Our target was a cation transporter from Clostridium, or possibly one domain of it: MKSVLRVGNICSVNDVNKVRNVVSQNEGVVACYINKENKIVEIIYDNYLLKLDDIIESIESLGYFIE

Our starting binder was an antibody Fv: VH: QVQLVQSGAEVKKPGSSVKVSCKASGGSINDHRVSWVRQAPGQGLEWMGWIVLFVGTINYAQKFQGRVIITADESSNTAYMELNSLKSEDTAVYYCAKDEYIRNGGGQPRRYIPMHIWGQGTMVTVSS VL: DIVLTQTPLSLPVSLGDQASISCRSSQSLLNSYGRTYFHWYLQKPGQSPKLLIYKVSNRASGVPDRFSGSGSGTDFTLKISRVEAEDLGVYFCSQDFGHRPLTFGAGTKLELK

Predicted complex (target, then binder):
């Protein structure tokens, strides 16, 4: 399963690293690609193990906004 | 079980400053949003701001911008709210509240719960 | 800022009554992924606020099933099927949508007739 999120307050390389790390902590995530310039997060994951909502909840738990 | 314990009541003069502490136990102050909310006597709830220490982000309510300073210290597991240039209308109970994140376990869905854990409140009285 | 308007501001009841509290948002709290950032809190006399319901309809741990939340977009409702003495207090709606400041409704006081 591939999903694309816009994360409005990704501004720095530190933000990219923290978002990638929290996404990767979800069991079932295969890959996470982040474009800092347009604030796009692409996630490839096993939809039997993990729902998009679970990934979004983990990102929001750090104070990032999903647009 | 996470608990938040706040510093004791304070009586202040107009023009002074107050710094309220919020110490976490049973969990980390670092990893999720810690919000500050106040309530004047007989009034509703008023959000002041939040901090997420782990990512180093802070958000202040416009009404308090320039007067409020929200900080946190990982080593003491404590968040702080400082309000400067106090006026009588700043007389209120000041609360800290922490978000909670329940991680996956035994097939249960993950849950991010906003302002789930609240401190006991700190009365700040501003009088001449 | 997003304004939350609660009605009524005071709700007198008898024990055992059904109670209904409304909250209307000045703009939609629904994002493009179908998520809604709306919550209910109860403050009993002399206590800190307590989360009742988060994200419209999810009861917080320990909240009895006589409490239910519903709504969409801009219009939200909290219902209590049978009011008990422990339910008395002030109910606040709240939103934390996006980058915008977190706001509360003015509160609804649930009190005995």
């Amino acid at each position: 399963m591939k999903s694309v999120l816009r994360v409005g307050n990704i501004c720095s390389v530190n933000d990219v690293n923290k978002v990638r790390n929290v996404v990767s902590q979800n069991e079932g995530v295969v890959a996470c690609y982040i474009n800092k310039e347009n604030k796009i997060v692409e996630i490839i994951y096993d939809n039997y193990l993990l729902k998009l909502d679970d990934i979004i909840e983990s990102i929001e738990s750090l104070g990032y906004f999903i647009e | 079980q996470v608990q938040l314990v706040q510093s004791g009541a304070e009586v202040k003069k107009p023009g002074s400053s107050v710094k309220v502490s919020c110490k976490a136990s049973g969990g980390s102050i670092n990893d999720h949003r810690v919000s500050w909310v106040r309530q004047a006597p007989g009034q509703g709830l008023e959000w002041m701001g939040w901090i997420v220490l782990f990512v180093g982000t802070i958000n202040y309510a416009q009404k308090f911008q320039g007067r409020v300073i929200i900080t946190a210290d990982e080593s003491s597991n404590t968040a702080y709210m400082e309000l400067n240039s106090l006026k009588s209308e700043d007389t209120a109970v000041y609360y800290c509240a922490k978000d909670e994140y329940i991680r996956n376990g035994g097939g249960q869905p993950r849950r991010y719960i906003p302002m789930h854990i609240w401190g006991q409140g700190t009365m700040v009285t501003v009088s001449s | 800022d997003i304004v939350l308007t609660q009605t009524p501001l005071s709700l007198p009841v008898s024990l055992g009554d059904q109670a209904s509290i409304s909250c209307r948002s000045s703009q939609s709290l629904l994002n493009s992924y179908g998520r809604t950032y709306f919550h209910w809190y109860l403050q009993k006399p002399g206590q800190s606020p307590k989360l009742l319901i988060y994200k419209v309809s999810n009861r917080a741990s320990g909240v009895p099933d006589r409490f239910s939340g519903s709504g969409s977009g801009t219009d939200f409702t909290l219902k209590i099927s049978r009011v008990e003495a422990e339910d008395l207090g002030v109910y606040f709606c709240s939103q934390d949508f996006g980058h915008r400041p977190l706001t509360f409704g003015a509160g609804t006081k649930l009190e005995l007739k």

The site centred on an acidic target helix carrying D53, E57 and E60 and ending in S61 and L62. A loop followed, with Y64, F65, I66 and E67, while K18 and the stretch from V4 to N9 lay nearby. I will label antibody residues heavy or light, numbered sequentially along each chain; unlabelled residues belong to the target. Every structure and every effect on binding was computed, and none was measured.

We began with R to K at light position 35. Next to the parent sequence, meaning the best design so far, this variant was predicted to bind worse. In CDR-L1, the arginine had formed salt bridges with D53, E57 and E60 while resting against I56. Lysine kept the charge but lost E60, and hydrogen bonds elsewhere to S61, N26 and I66 disappeared. Arginine's broad guanidinium group probably spanned the acidic cluster better than a compact amine could.

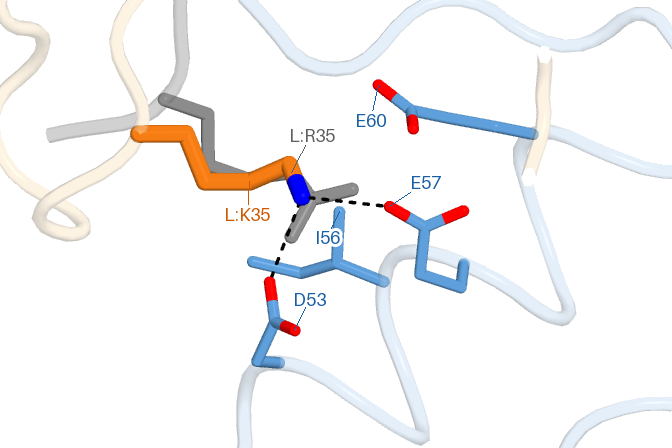
R to K at light position 35, with the old side chain gray, the new one orange, and target D53, I56, E57 and E60 blue. Only one of the repeated predictions is pictured each time, with dashes for its possible hydrogen bonds; the text counts only contacts that most of the models share.

The next design paired D to N at heavy position 31 with R to T at heavy position 111, and the pair reduced predicted affinity. Before and after, heavy 31 only grazed S61 and L62, and heavy 111 only grazed E57. Neighbouring heavy R110 lost its hydrogen bond to N26, but the contacts explained little else.

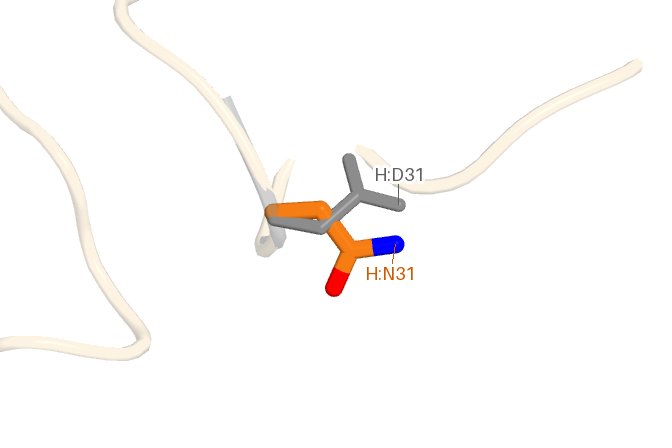
D to N at heavy position 31, with no target residue near enough to draw.

Then came Y to M at light position 33 with R to K at light position 35: predicted binding fell far below that of the parent sequence. The tyrosine had lain against L5, I56, I66 and E67 and hydrogen-bonded to the backbone of R6. Methionine offered neither ring nor hydroxyl, which plausibly compounded the cost of the lysine, though the variant could not be placed reliably on the target.

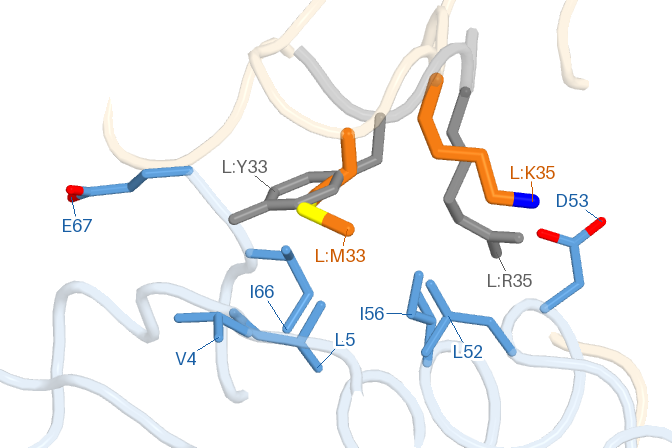
Y to M at light position 33 and R to K at light position 35, with target V4, L5, L52, D53, I56, I66 and E67.

With T to I at heavy position 57, the antibody was predicted to bind better than the parent sequence. This CDR-H2 threonine had made no lasting contact, whereas isoleucine settled against Y64. A larger, nonpolar side chain presumably suited that aromatic surface. The edit was carried forward.

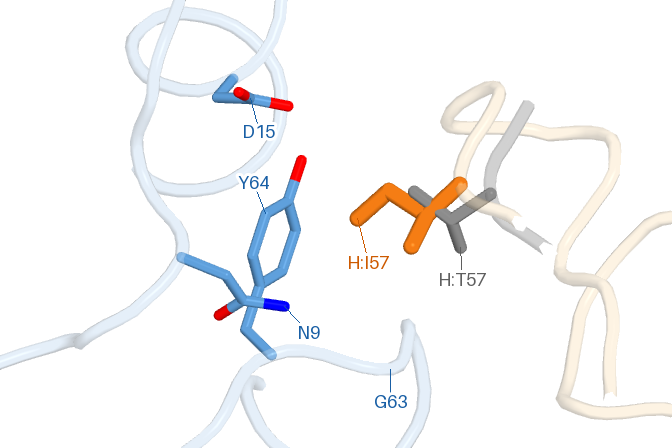
T to I at heavy position 57, with target N9, D15, G63 and Y64.

A further edit there, I to F at heavy position 57, was about neutral for computed affinity. Phenylalanine reached N9 and G63 as well as Y64, but heavy W50 lost its contact with G63. The gain and loss may have cancelled, and isoleucine stayed.

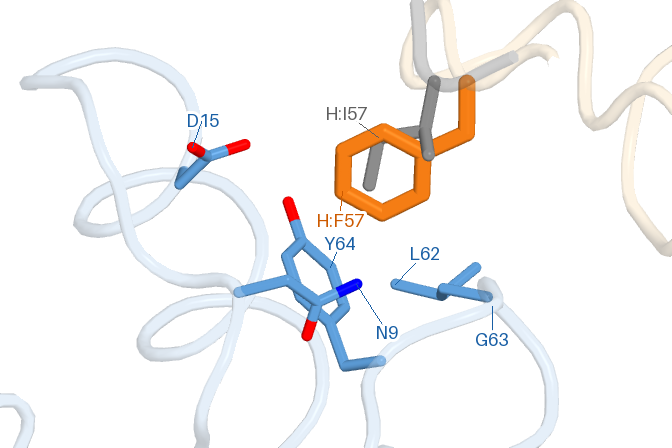
I to F at heavy position 57, with target N9, D15, L62, G63 and Y64.

Next, V to I at heavy position 55 with R to V at heavy position 110: modelled binding was sharply down. Heavy I55 added G63 to the valine's contacts with K18, L62 and Y64. Around it, however, heavy I57 came off Y64, heavy W50 came off G63, and heavy H32 stopped packing against S61, which suggested crowding. Heavy V110 also lacked the arginine's hydrogen bond to N26, so either edit could have contributed.

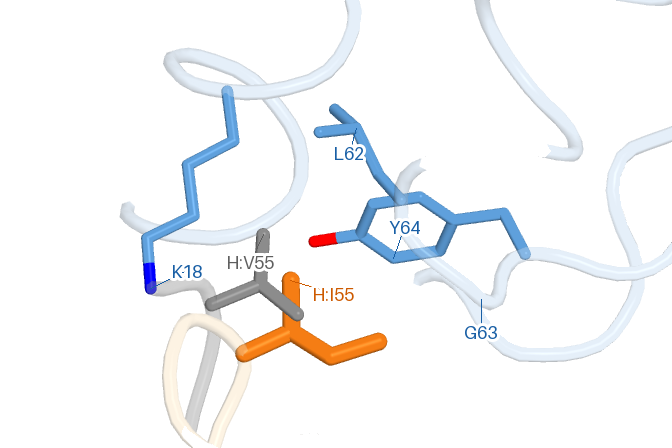
V to I at heavy position 55, with target K18, L62, G63 and Y64.

A design with F to V at heavy position 54 and R to H at light position 35 was expected to bind worse than the parent sequence. The valine made a backbone hydrogen bond to K18 but gave up the ring's packing against K18 and L62. Histidine, shorter than arginine and mostly uncharged, still met D53 and I56 but formed no salt bridges. A new bridge from light K55 to E60 apparently did not compensate.

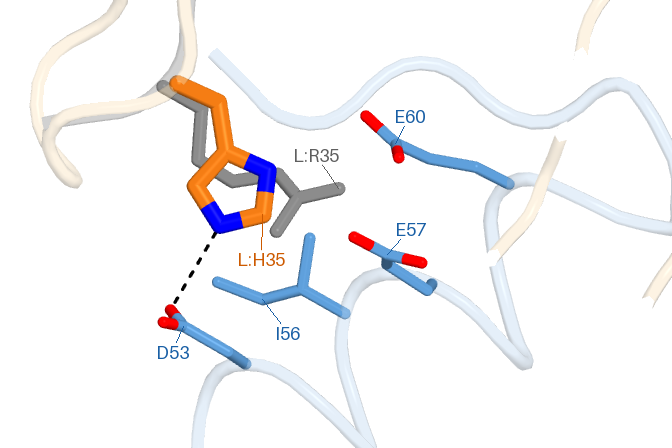
R to H at light position 35, with target D53, I56, E57 and E60.

On its own, N to Y at light position 31 was an affinity-reducing edit in the prediction. The asparagine had hydrogen-bonded to the backbone of I66, while tyrosine found no stable partner. Nearby, light Y33 gained contact with L52 but lost its bond to the backbone of R6. A small polar side chain seemed to fit this part of the loop better.

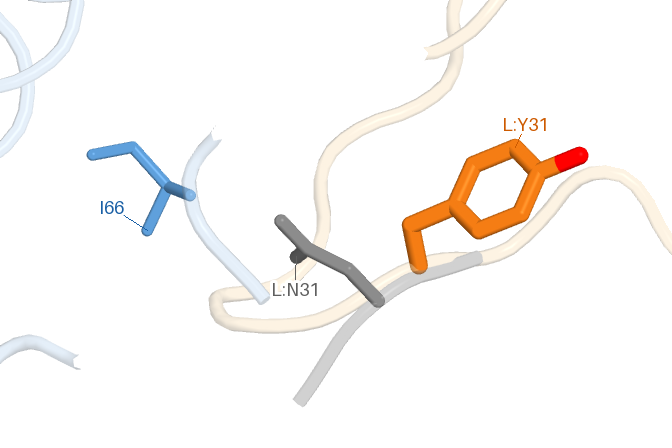
N to Y at light position 31, with target I66.

Then Y to A at heavy position 112 with G to S at light position 98: predicted binding dropped steeply. In CDR-H3, alanine preserved the backbone hydrogen bond to E57 but lost the tyrosine's packing along E57, E60 and S61, and heavy Y101 slipped off E57 and S58. Light 98 remained at the fringe, near F65. Lost cover over the helix was the likelier cause, although the edits were not separated.

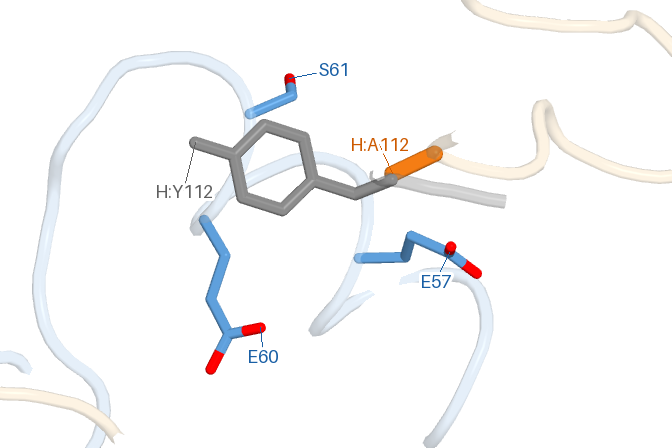
Y to A at heavy position 112, with target E57, E60 and S61.

With Y to L at heavy position 101 and Y to R at light position 37, the design was modelled to bind far worse than the parent sequence. Heavy Y101 had covered E57, S58 and S61; leucine reached only S61. At light 37, a salt bridge to E60 replaced the tyrosine's hydrogen bond and packing there, and light Y33 lost I56. An added charge pair evidently could not make up for removing both rings.

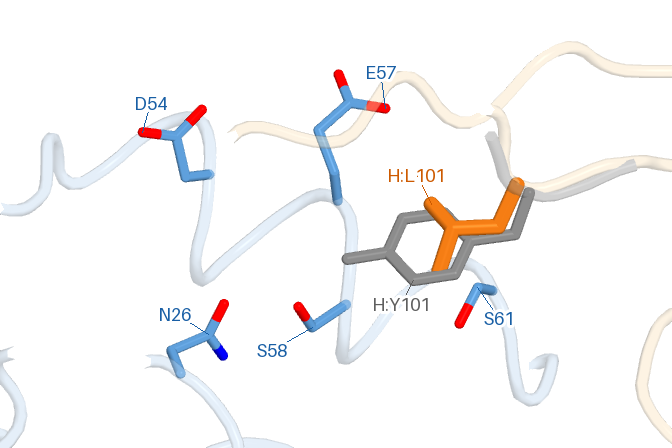
Y to L at heavy position 101, with target N26, D54, E57, S58 and S61.

Together, R to Y at heavy position 110 and H to Q at light position 99 enhanced predicted affinity. In CDR-L3, glutamine kept the histidine's contact with F65, and added hydrogen bonds to E67 and the backbone of G8, as a flexible amide can. Heavy Y110 surrendered the bond to N26 and merely brushed E57. The new bonds offered a possible explanation, but neither edit was tested alone. Both joined the parent sequence.

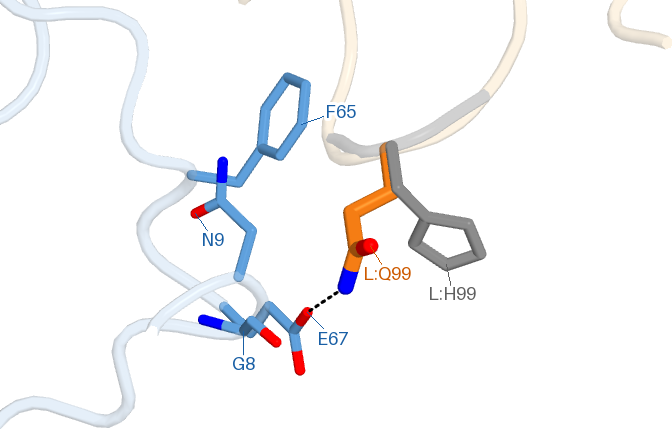
H to Q at light position 99, with target G8, N9, F65 and E67.

Next, N to D at heavy position 59 with R to K at light position 35: computed binding was far down, and no dependable arrangement of the complex emerged. Heavy N59 had only skimmed F65, while light R35 had held the acidic cluster. The lysine had already been unfavourable alone, and extra negative charge facing an acidic target may have added to the damage.

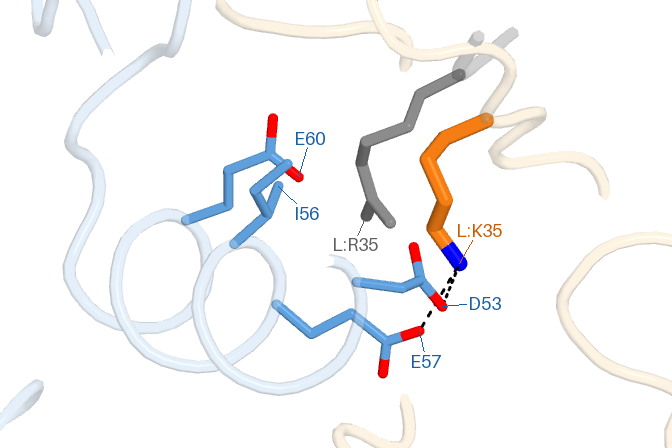
R to K at light position 35, with target D53, I56, E57 and E60.

The design carrying V to T at heavy position 55 and Y to L at heavy position 112 was predicted to bind better than the parent sequence. Threonine, close to valine in shape, kept K18, L62 and Y64 and added a hydrogen bond to the backbone of L62. Leucine lost the packing against E57 but retained the backbone bond and, unlike the earlier alanine, still covered E60 and S61. Elsewhere, heavy F54 gained a backbone bond to K18 and heavy I57 reached G63, while light S32 lost its bond to E67. Both edits were kept.

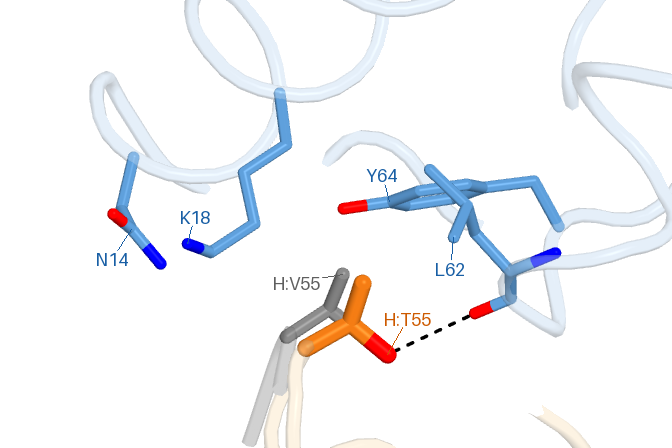
V to T at heavy position 55, with target N14, K18, L62 and Y64.

Two reversions, T to V at heavy position 55 and Q to H at light position 99, were together about neutral for predicted affinity. Their hydrogen bonds to L62, G8 and E67 vanished, while their packing persisted. This cautioned against crediting those bonds for the earlier gains: heavy Y110 and heavy L112 may have mattered more than their contacts suggested. The parent sequence stayed unchanged.

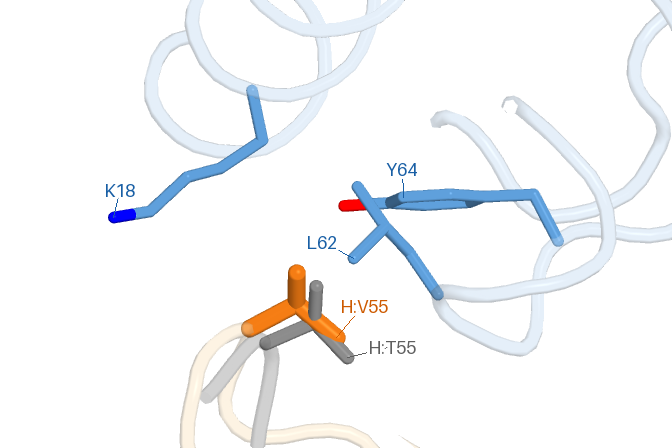
T to V at heavy position 55, with target K18, L62 and Y64.

Then D to W at heavy position 31: modelled binding was roughly flat against the parent sequence. Despite its bulk, tryptophan made only the same glancing approach to S61 and L62 as aspartate, and heavy P109 lost contact with D54. This position seemed peripheral, and the edit was not kept.

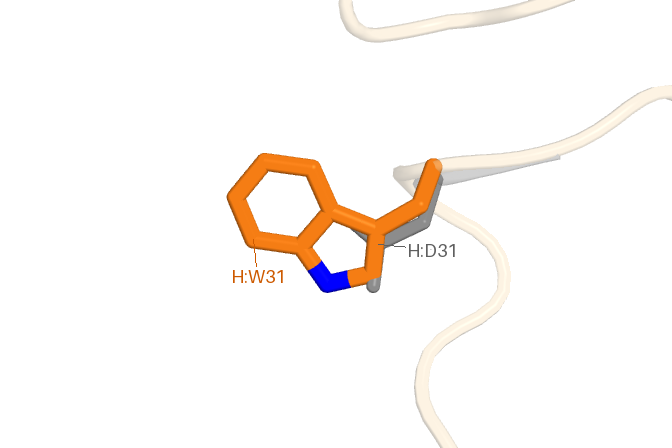
D to W at heavy position 31, with no target residue near enough to draw.

The best design overall combined heavy T55, heavy I57, heavy Y110, heavy L112 and light Q99, and was predicted to bind far better than the start, with a confidently modelled interface. Its sequence was: VH: QVQLVQSGAEVKKPGSSVKVSCKASGGSINDHRVSWVRQAPGQGLEWMGWIVLFTGIINYAQKFQGRVIITADESSNTAYMELNSLKSEDTAVYYCAKDEYIRNGGGQPYRLIPMHIWGQGTMVTVSS VL: DIVLTQTPLSLPVSLGDQASISCRSSQSLLNSYGRTYFHWYLQKPGQSPKLLIYKVSNRASGVPDRFSGSGSGTDFTLKISRVEAEDLGVYFCSQDFGQRPLTFGAGTKLELK

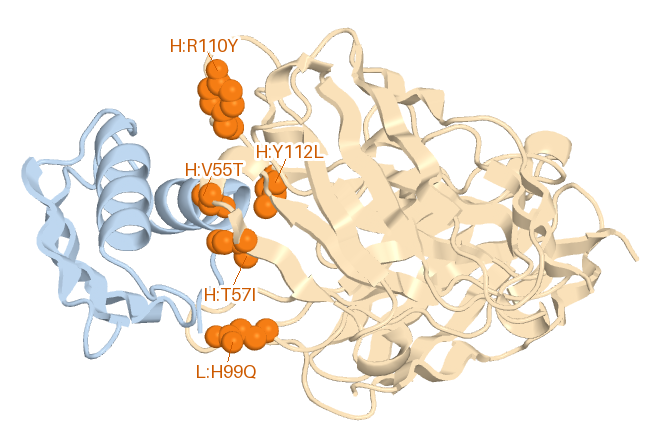
The final complex, with the target pale blue, the binder pale orange, and side chains that differ from the start as orange spheres.

So what did this target want? The predictions favoured arginine at light 35 across D53, E57 and E60, a small hydrogen-bonding residue at light 31, and a hydrophobic one at heavy 57 against Y64. Less directly, paired edits supported keeping aromatic rings at light 33, light 37, heavy 54 and heavy 101, and a substantial side chain such as leucine at heavy 112. They accommodated threonine or valine at heavy 55, glutamine or histidine at light 99, and tyrosine at heavy 110.

The predictions argued against lysine at light 35 and tyrosine at light 31 and, with less certainty, against histidine at light 35, extra bulk at heavy 55, an acid at heavy 59 and alanine at heavy 112. Overall, they favoured preserving the charge pairs and close packing along the helix while adding modest nonpolar contact on the loop beyond it.